Side-chain swaps in a nanobody against a Vibrio A/B barrel protein

The target is the stress-response A/B barrel domain-containing protein from Vibrio ishigakensis.

Target sequence: MTIQHYVLFKLNDSVPSDEVARGMLPFVAKLSGIPGVLSATFSQNGFQRDGNFDLMLQVSLQDKSALETYIAHPIHKRFSAQIQPFIETKVKFDRVMG

Starting nanobody, numbered sequentially along the chain: QVQLQESGGGLVQPGGSLRLSCAASGDISKITLMGWYRQAPGHQRELVAVKGKNGFELYTESVKGRFTISRDNARKMVYLQMNSLKPEDTAVYYCNAAEVSDSSTDDDDYDYWGQGTQVTVSS

Predicted complex (target, then binder):
């Protein structure tokens, strides 16, 4: 059963969110090298509304074992370390498919 | 060693289309990502589109829906179809091929770059 892993980021005010998104895109691309990653998207929020977060990472994973590998993987840790200085708050959601 | 050669750049009117090609030579067996970056004068080089294994694709926001990346591993080619071109797409476009390591730092990653092809969108 595939897993859809979502992370929504609310960014602090240090750098505009569109600049953060562009700078992070190469690190998102490298997530494709983690075993069991099937796809990824990195999206900016389409509208400025009260309560909306700024960026969304979506990663499709082969199964729960792939999710566990992903969380512990050095490439994922590189992504996390790179984006951490810009994060005010993040929330996660995992959807089990099929 | 991998060498990359871009072609297909040029001058085009707004709303027009171009297809960029990148020919790779050498051993691409370790290459996990291939794609395109661009750099406009006074700006940092930015990722435009990449193609990975298993149909993985990733685009920068400003080109989604207008650009399409494709890869032909048998011919060692990567293509960028650019439709609905805008003046802000004007840049030197660079082909990139990447070996992505699984180490805790990116020191063991290796990127290969082409020499670049100019795309100019103006009336």
């Amino acid at each position: 059963m595939t897993i859809q892993h979502y992370v929504l980021f609310k960014l602090n005010d240090s750098v505009p969110s569109d600049e953060v998104a562009r700078g992070m895109l190469p690190f998102v691309a490298k997530l494709s090298g983690i075993p069991g990653v099937l796809s990824a998207t990195f999206s900016q929020n389409g509208f400025q509304r009260d309560g909306n977060f700024d960026l969304m990472l979506q990663v499709s994973l082969q199964d729960k074992s792939a999710l566990e590998t992903y969380i512990a993987h050095p490439i994922h840790k590189r992504f996390s370390a790179q984006i951490q200085p810009f994060i005010e708050t993040k929330v996660k959601f995992d959807r089990v498919m099929g | 060693q991998v060498q990359l050669q871009e072609s297909g750049g040029g001058l085009v009117q707004p709303g027009g289309s171009l297809r960029l090609s990148c020919a790779a030579s050498g051993d691409i067996s370790k290459i996990t990502l291939m794609g395109w970056y661009r750099q406009a004068p006074g700006h940092q080089r930015e990722l435009v589109a990449v193609k990975g294994k298993n149909g993985f694709e990733l685009y920068t926001e400003s080109v989604k829906g207008r650009f399409t990346i494709s890869r032909d591993n048998a011919r060692k080619m990567v293509y960028l179809q650019m439709n609905s071109l805008k003046p802000e797409d004007t840049a030197v476009y660079y082909c990139n091929a990447a070996e992505v390591s699984d180490s805790s730092t990116d020191d063991d990653d290796y990127d290969y770059w082409g020499q670049g092809t100019q795309v100019t969108v103006s009336s």

All structures and binding outcomes here were computed by prediction, and none was measured experimentally.

The first candidate swapped L to Y at position 33 (CDR1) and V to Y at position 50 (CDR2). Its predicted binding fell far below that of the starting design, the initial incumbent. No reliable pose emerged. L33 had rested against target A29 and K30 while V50 grazed A29, so the aromatic rings may have been too bulky for that helix face.

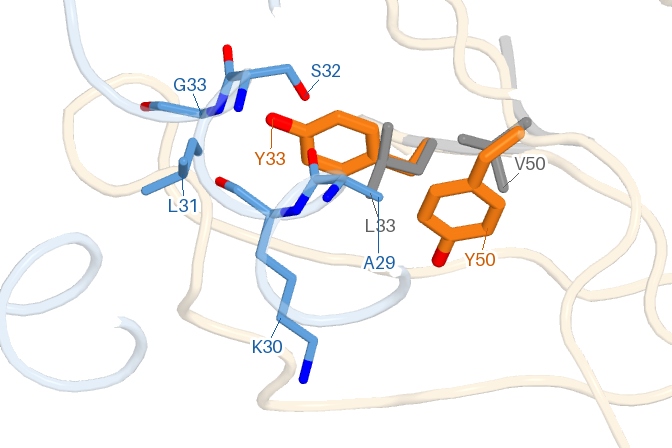
L33Y and V50Y overlaid on the earlier pose near target A29 and K30, with old side chains gray, new ones orange and target residues blue. Throughout, dashed lines are the polar contacts of just the one model drawn; some don't hold up in repeat predictions, and the text doesn't count them.

Next came N to H at position 54 and F to H at position 56, both in CDR2. With these in place, the binder was predicted to underperform the incumbent. H54 only brushed target V37 and L38. H56 kept F56's packing on S39 and A40 and hydrogen-bonded to the A40 backbone, but let go of A29 and S32. The pose shifted and CDR3 traded contacts, gaining G33 and I75 but losing those from S101 and D106 to target R78, which may have outweighed the gains.

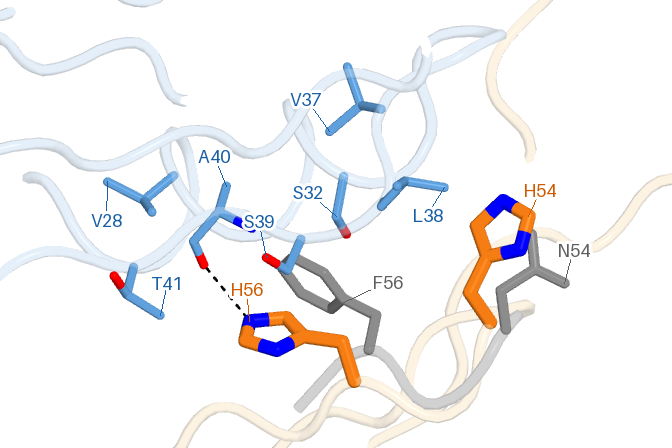
N54H and F56H beside target V37 through T41.

In CDR3, V to R at position 100 came with D to F at position 106. The model said this greatly weakened the interface. V100 had packed on target K30 and I75, and D106 on R78. Adding a positive charge and removing a negative one beside these basic residues plausibly explains why no dependable pose appeared.

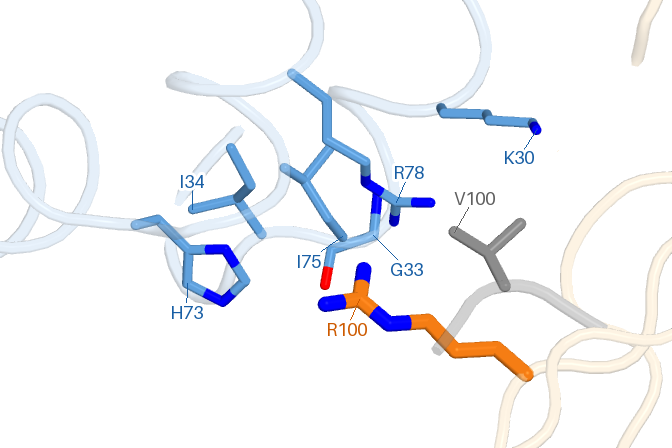
V100R overlaid on the earlier pose near target K30, I75 and R78.

Another candidate combined F to M at position 56 with V to D at position 100. Its predicted binding trailed the incumbent badly. The model could not place it with confidence. Methionine lacks the flat ring that lay against target S39 and A40, and aspartate is a poor partner for hydrophobic I75, so either could have been responsible.

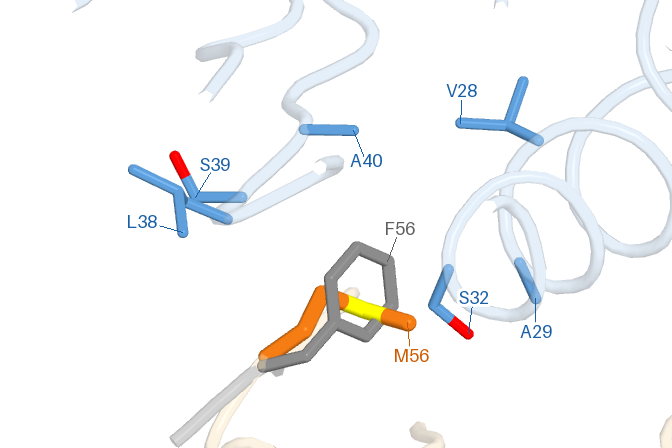
F56M overlaid on the earlier pose near target A29, S32, S39 and A40.

F to M at position 56 was then paired with T to D at position 105 in CDR3. With this pair, the binder was predicted to do far worse than the incumbent. Again the pose was uncertain. T105 had bonded to target R78 through its own backbone, which aspartate could in principle also do, so suspicion fell on the recurring methionine, though it was never tested alone.

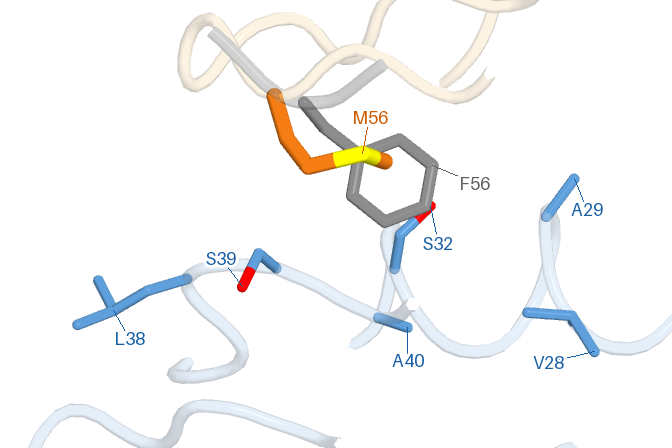
F56M with target A29, S32, S39 and A40.

F to S at position 56 came with Y to H at position 59, also in CDR2. The model said these swaps severely weakened the interface. It found no convincing pose. Y59 had only skimmed target L25, making the loss of F56's broad packing surface to a tiny serine the likelier cause.

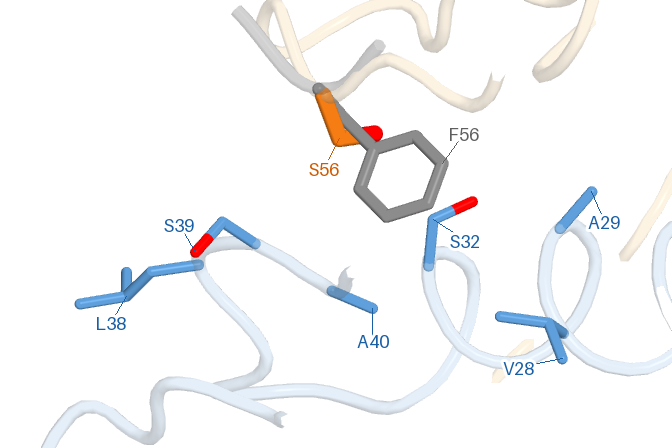
F56S overlaid on the earlier pose near target S32, S39 and A40.

The following candidate carried G to N at position 52 in CDR2 and F to H at position 56. Its predicted binding far outperformed the incumbent. G52 had made no steady contact, whereas N52 hydrogen-bonded to the backbone of target S32 and L38, linking helix and strand. H56 again packed on S39 and A40 and bonded to the A40 backbone.

The pose shifted: binder T32 gained packing and a backbone hydrogen bond at target G33, and V50 settled on A29, while binder L33, L47 and L58 lost their packing on K30, P26 and L25, respectively. Since H56 had not helped alongside H54, the asparagine probably mattered, but neither swap was isolated. Both were carried forward in the new incumbent.

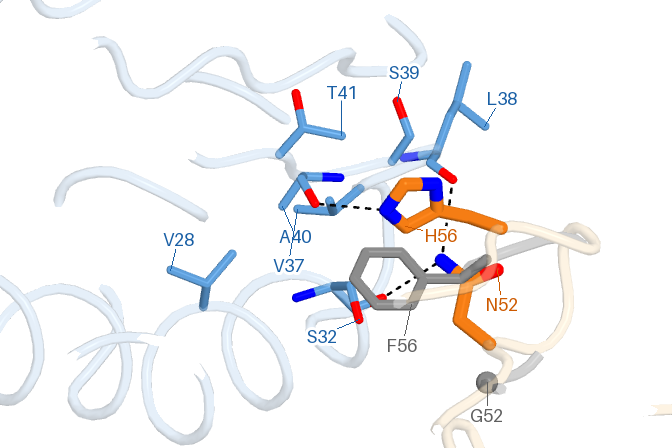
G52N and F56H with target S32, L38, S39 and A40.

N to H at position 54 returned, now with D to G at position 102 in CDR3. With these in place, the binder was predicted to roughly match the incumbent, which stayed. H54 kept the packing on target L38 but lost N54's hydrogen bond to the V37 backbone. G102 only brushed P35 and T69, where D102 had packed on P35. Neither lost contact seemed essential.

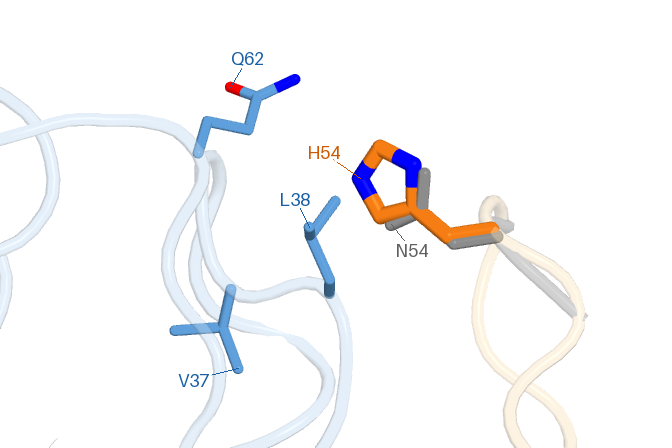
N54H beside target V37, L38 and Q62.

Then came N to L at position 52 and L to Y at position 58 in CDR2. The model said the interface became much weaker. No trustworthy pose remained. Leucine's side chain cannot make N52's hydrogen bonds to target S32 and L38, and tyrosine may have crowded V28 and A29, where L58 had packed.

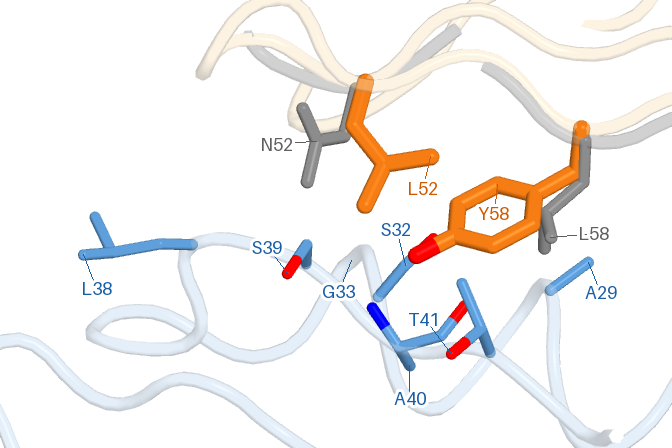
N52L and L58Y overlaid on the earlier pose near target A29, S32 and L38.

L to I at position 33 was tried with N to P at position 52. This variant's predicted binding fell well short of the incumbent. Its placement was unresolved. L33 had been making only glancing contacts around target A29 to G33, so proline was the stronger suspect: it removes the bonds to S32 and L38 and could distort CDR2.

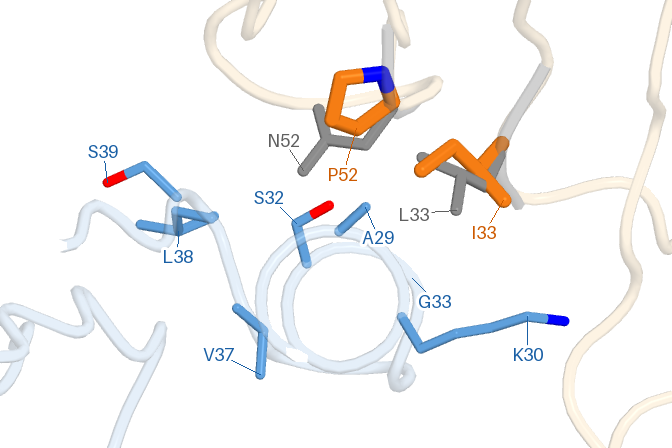
L33I and N52P overlaid on the earlier pose near target S32, G33 and L38.

The next pair was H to V at position 56 and D to N at position 106. With them, the binder was predicted to underperform the incumbent by a wide margin. The model settled on no clear pose. D106 had merely grazed target P74, whereas valine gave up both the ring against S39 and the hydrogen bond to A40, probably the greater loss.

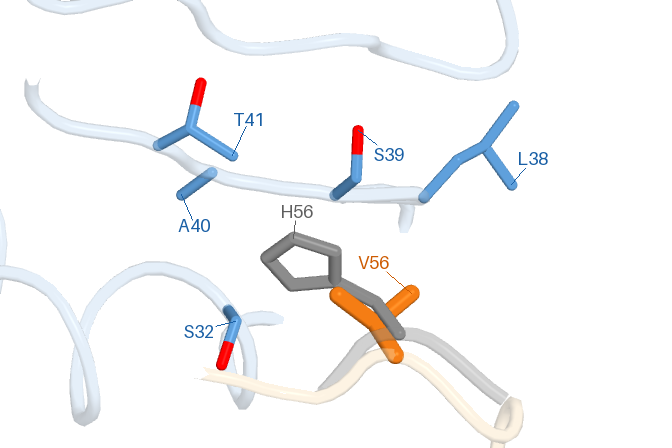
H56V with target S39, A40 and T41.

N to W at position 54 came with D to E at position 107 in CDR3. The model said this left the interface about as strong, and the incumbent stayed. W54 lost the bond to target V37 but packed on L38 and reached Q62, suggesting room for a large ring here. D107 had only brushed R78, and E107 made no lasting contact.

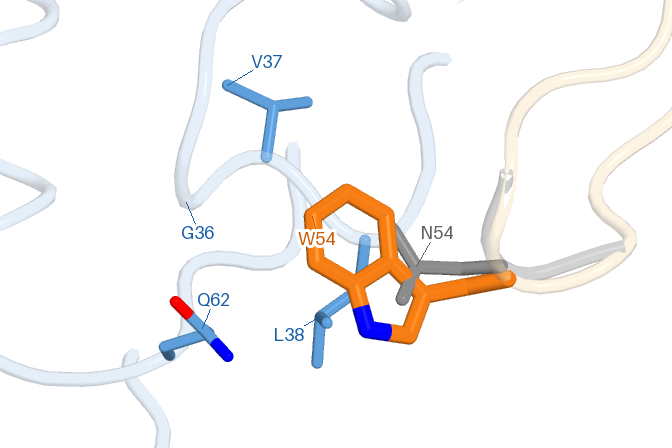
N54W beside target V37, L38 and Q62.

H to K at position 56 was combined with Y to F at position 59. Predicted binding dropped far below the incumbent's. There was no credible pose. Position 59 lost only a hydroxyl from a residue marginally touching target L25, so the flexible, charged lysine was more likely at fault, replacing a ring that had fitted S39 and A40.

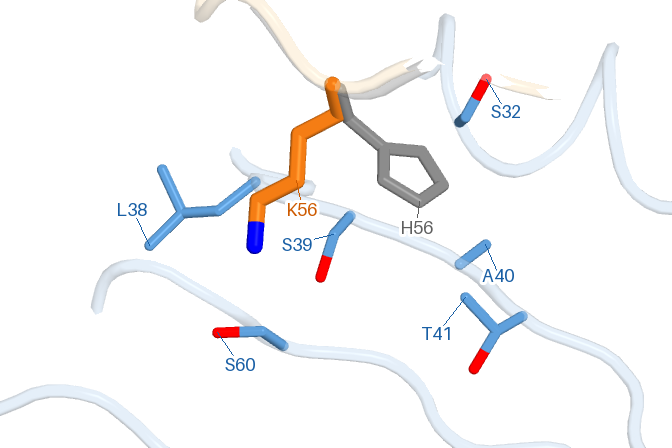
H56K overlaid on the earlier pose near target S39, A40 and T41.

V to L at position 50 came with D to N at position 108 in CDR3. With these swaps, the binder was predicted to fare much worse than the incumbent. It could not be positioned reliably. D108 had no steady contact, while V50 sat against target A29. As with the earlier tyrosine, a larger side chain there may have pushed the helix away.

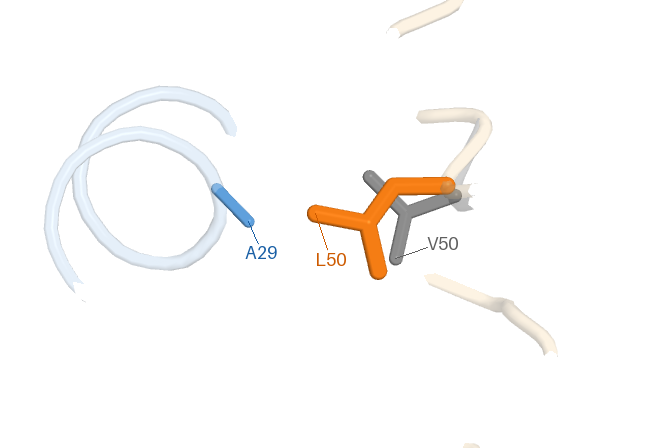
V50L overlaid on the earlier pose beside target A29.

Another candidate swapped D to M at position 107 and D to E at position 108. The model said the interface held at about the same strength, so neither was kept. M107 lost the faint touch on target R78, and the longer E108 reached P74. Both positions appeared peripheral.

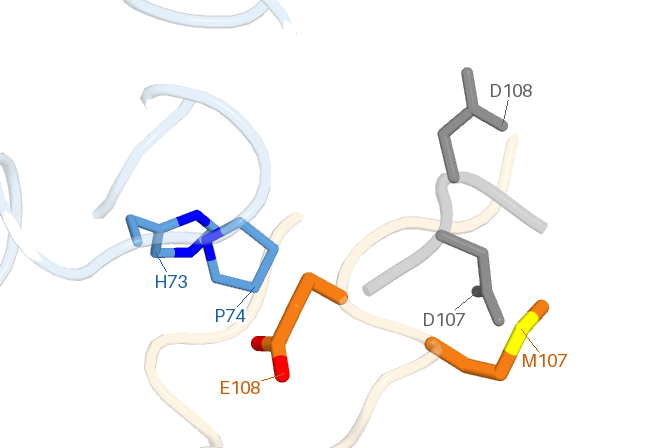
D107M and D108E near target H73 and P74, with the old binder laid onto the new pose.

L to I at position 58 was paired with V to I at position 100. This variant's predicted binding outperformed the incumbent. I58 kept target V28 and A29 and added L25. I100 kept G33, I34 and I75, though it lost P35. Modest reshaping of hydrophobic side chains plausibly improved the fit, but the credit cannot be divided. Both swaps entered the new incumbent.

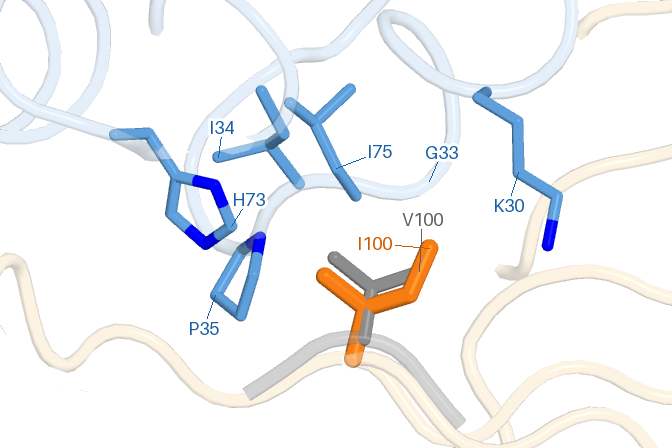
V100I with target G33, I34, P35 and I75.

N to D at position 52 came with N to E at position 54. With these in place, the binder was predicted to lag far behind the incumbent. No well-defined pose was found. The asparagines had bonded to the backbone of target S32, L38 and V37. Carboxylates cannot donate hydrogen bonds and could repel backbone carbonyls. Position 54 had tolerated other swaps, which points toward D52, though E54 may have contributed.

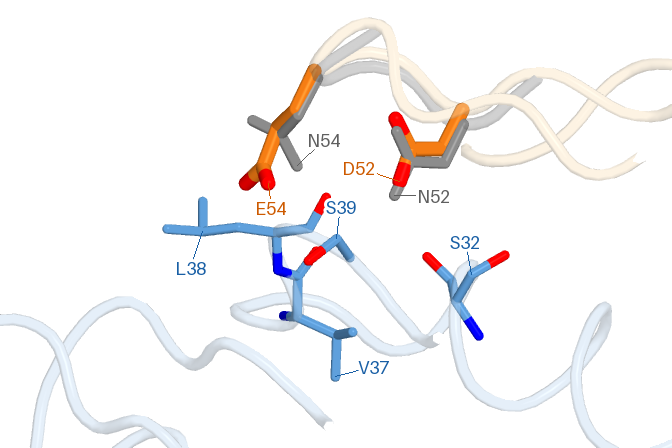
N52D and N54E overlaid on the earlier pose near target S32, V37 and L38.

The best design overall carried G52N, F56H, L58I and V100I, and was predicted to bind far better than the start, with a confidently modelled interface.

Final sequence: QVQLQESGGGLVQPGGSLRLSCAASGDISKITLMGWYRQAPGHQRELVAVKNKNGHEIYTESVKGRFTISRDNARKMVYLQMNSLKPEDTAVYYCNAAEISDSSTDDDDYDYWGQGTQVTVSS

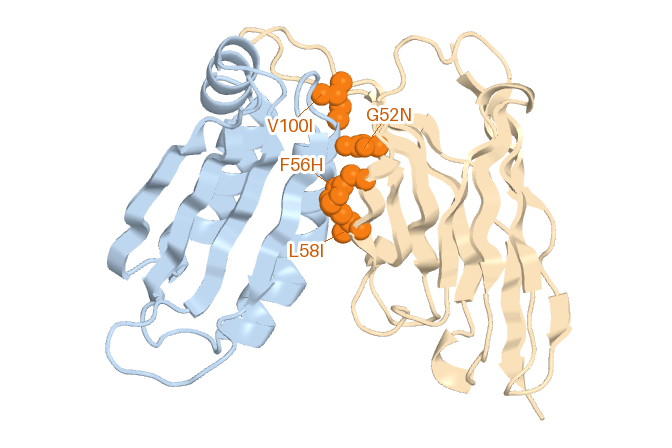
The final complex, with the target pale blue, the binder pale orange and the changed side chains as orange spheres.

The predictions favor a binder that hydrogen-bonds to this target's exposed backbone: asparagine at binder position 52 for target S32 and L38, histidine at 56 for A40, and T32 for G33. They also favor close aliphatic packing, with valine at 50 on target A29, isoleucine at 58 on L25, V28 and A29, and isoleucine at 100 on G33, I34 and I75. Binder D109 formed salt bridges with target K30 and R78, and D111 with K30, although neither was varied. Positions 54, 102, 107 and 108 tolerated some changes.

The predictions argue against larger residues at 50, leucine, proline or aspartate at 52, ringless side chains at 56, tyrosine at 58 and charge at 100. Every swap was tested in a pair, so these remain inferences, best supported where several variants agreed.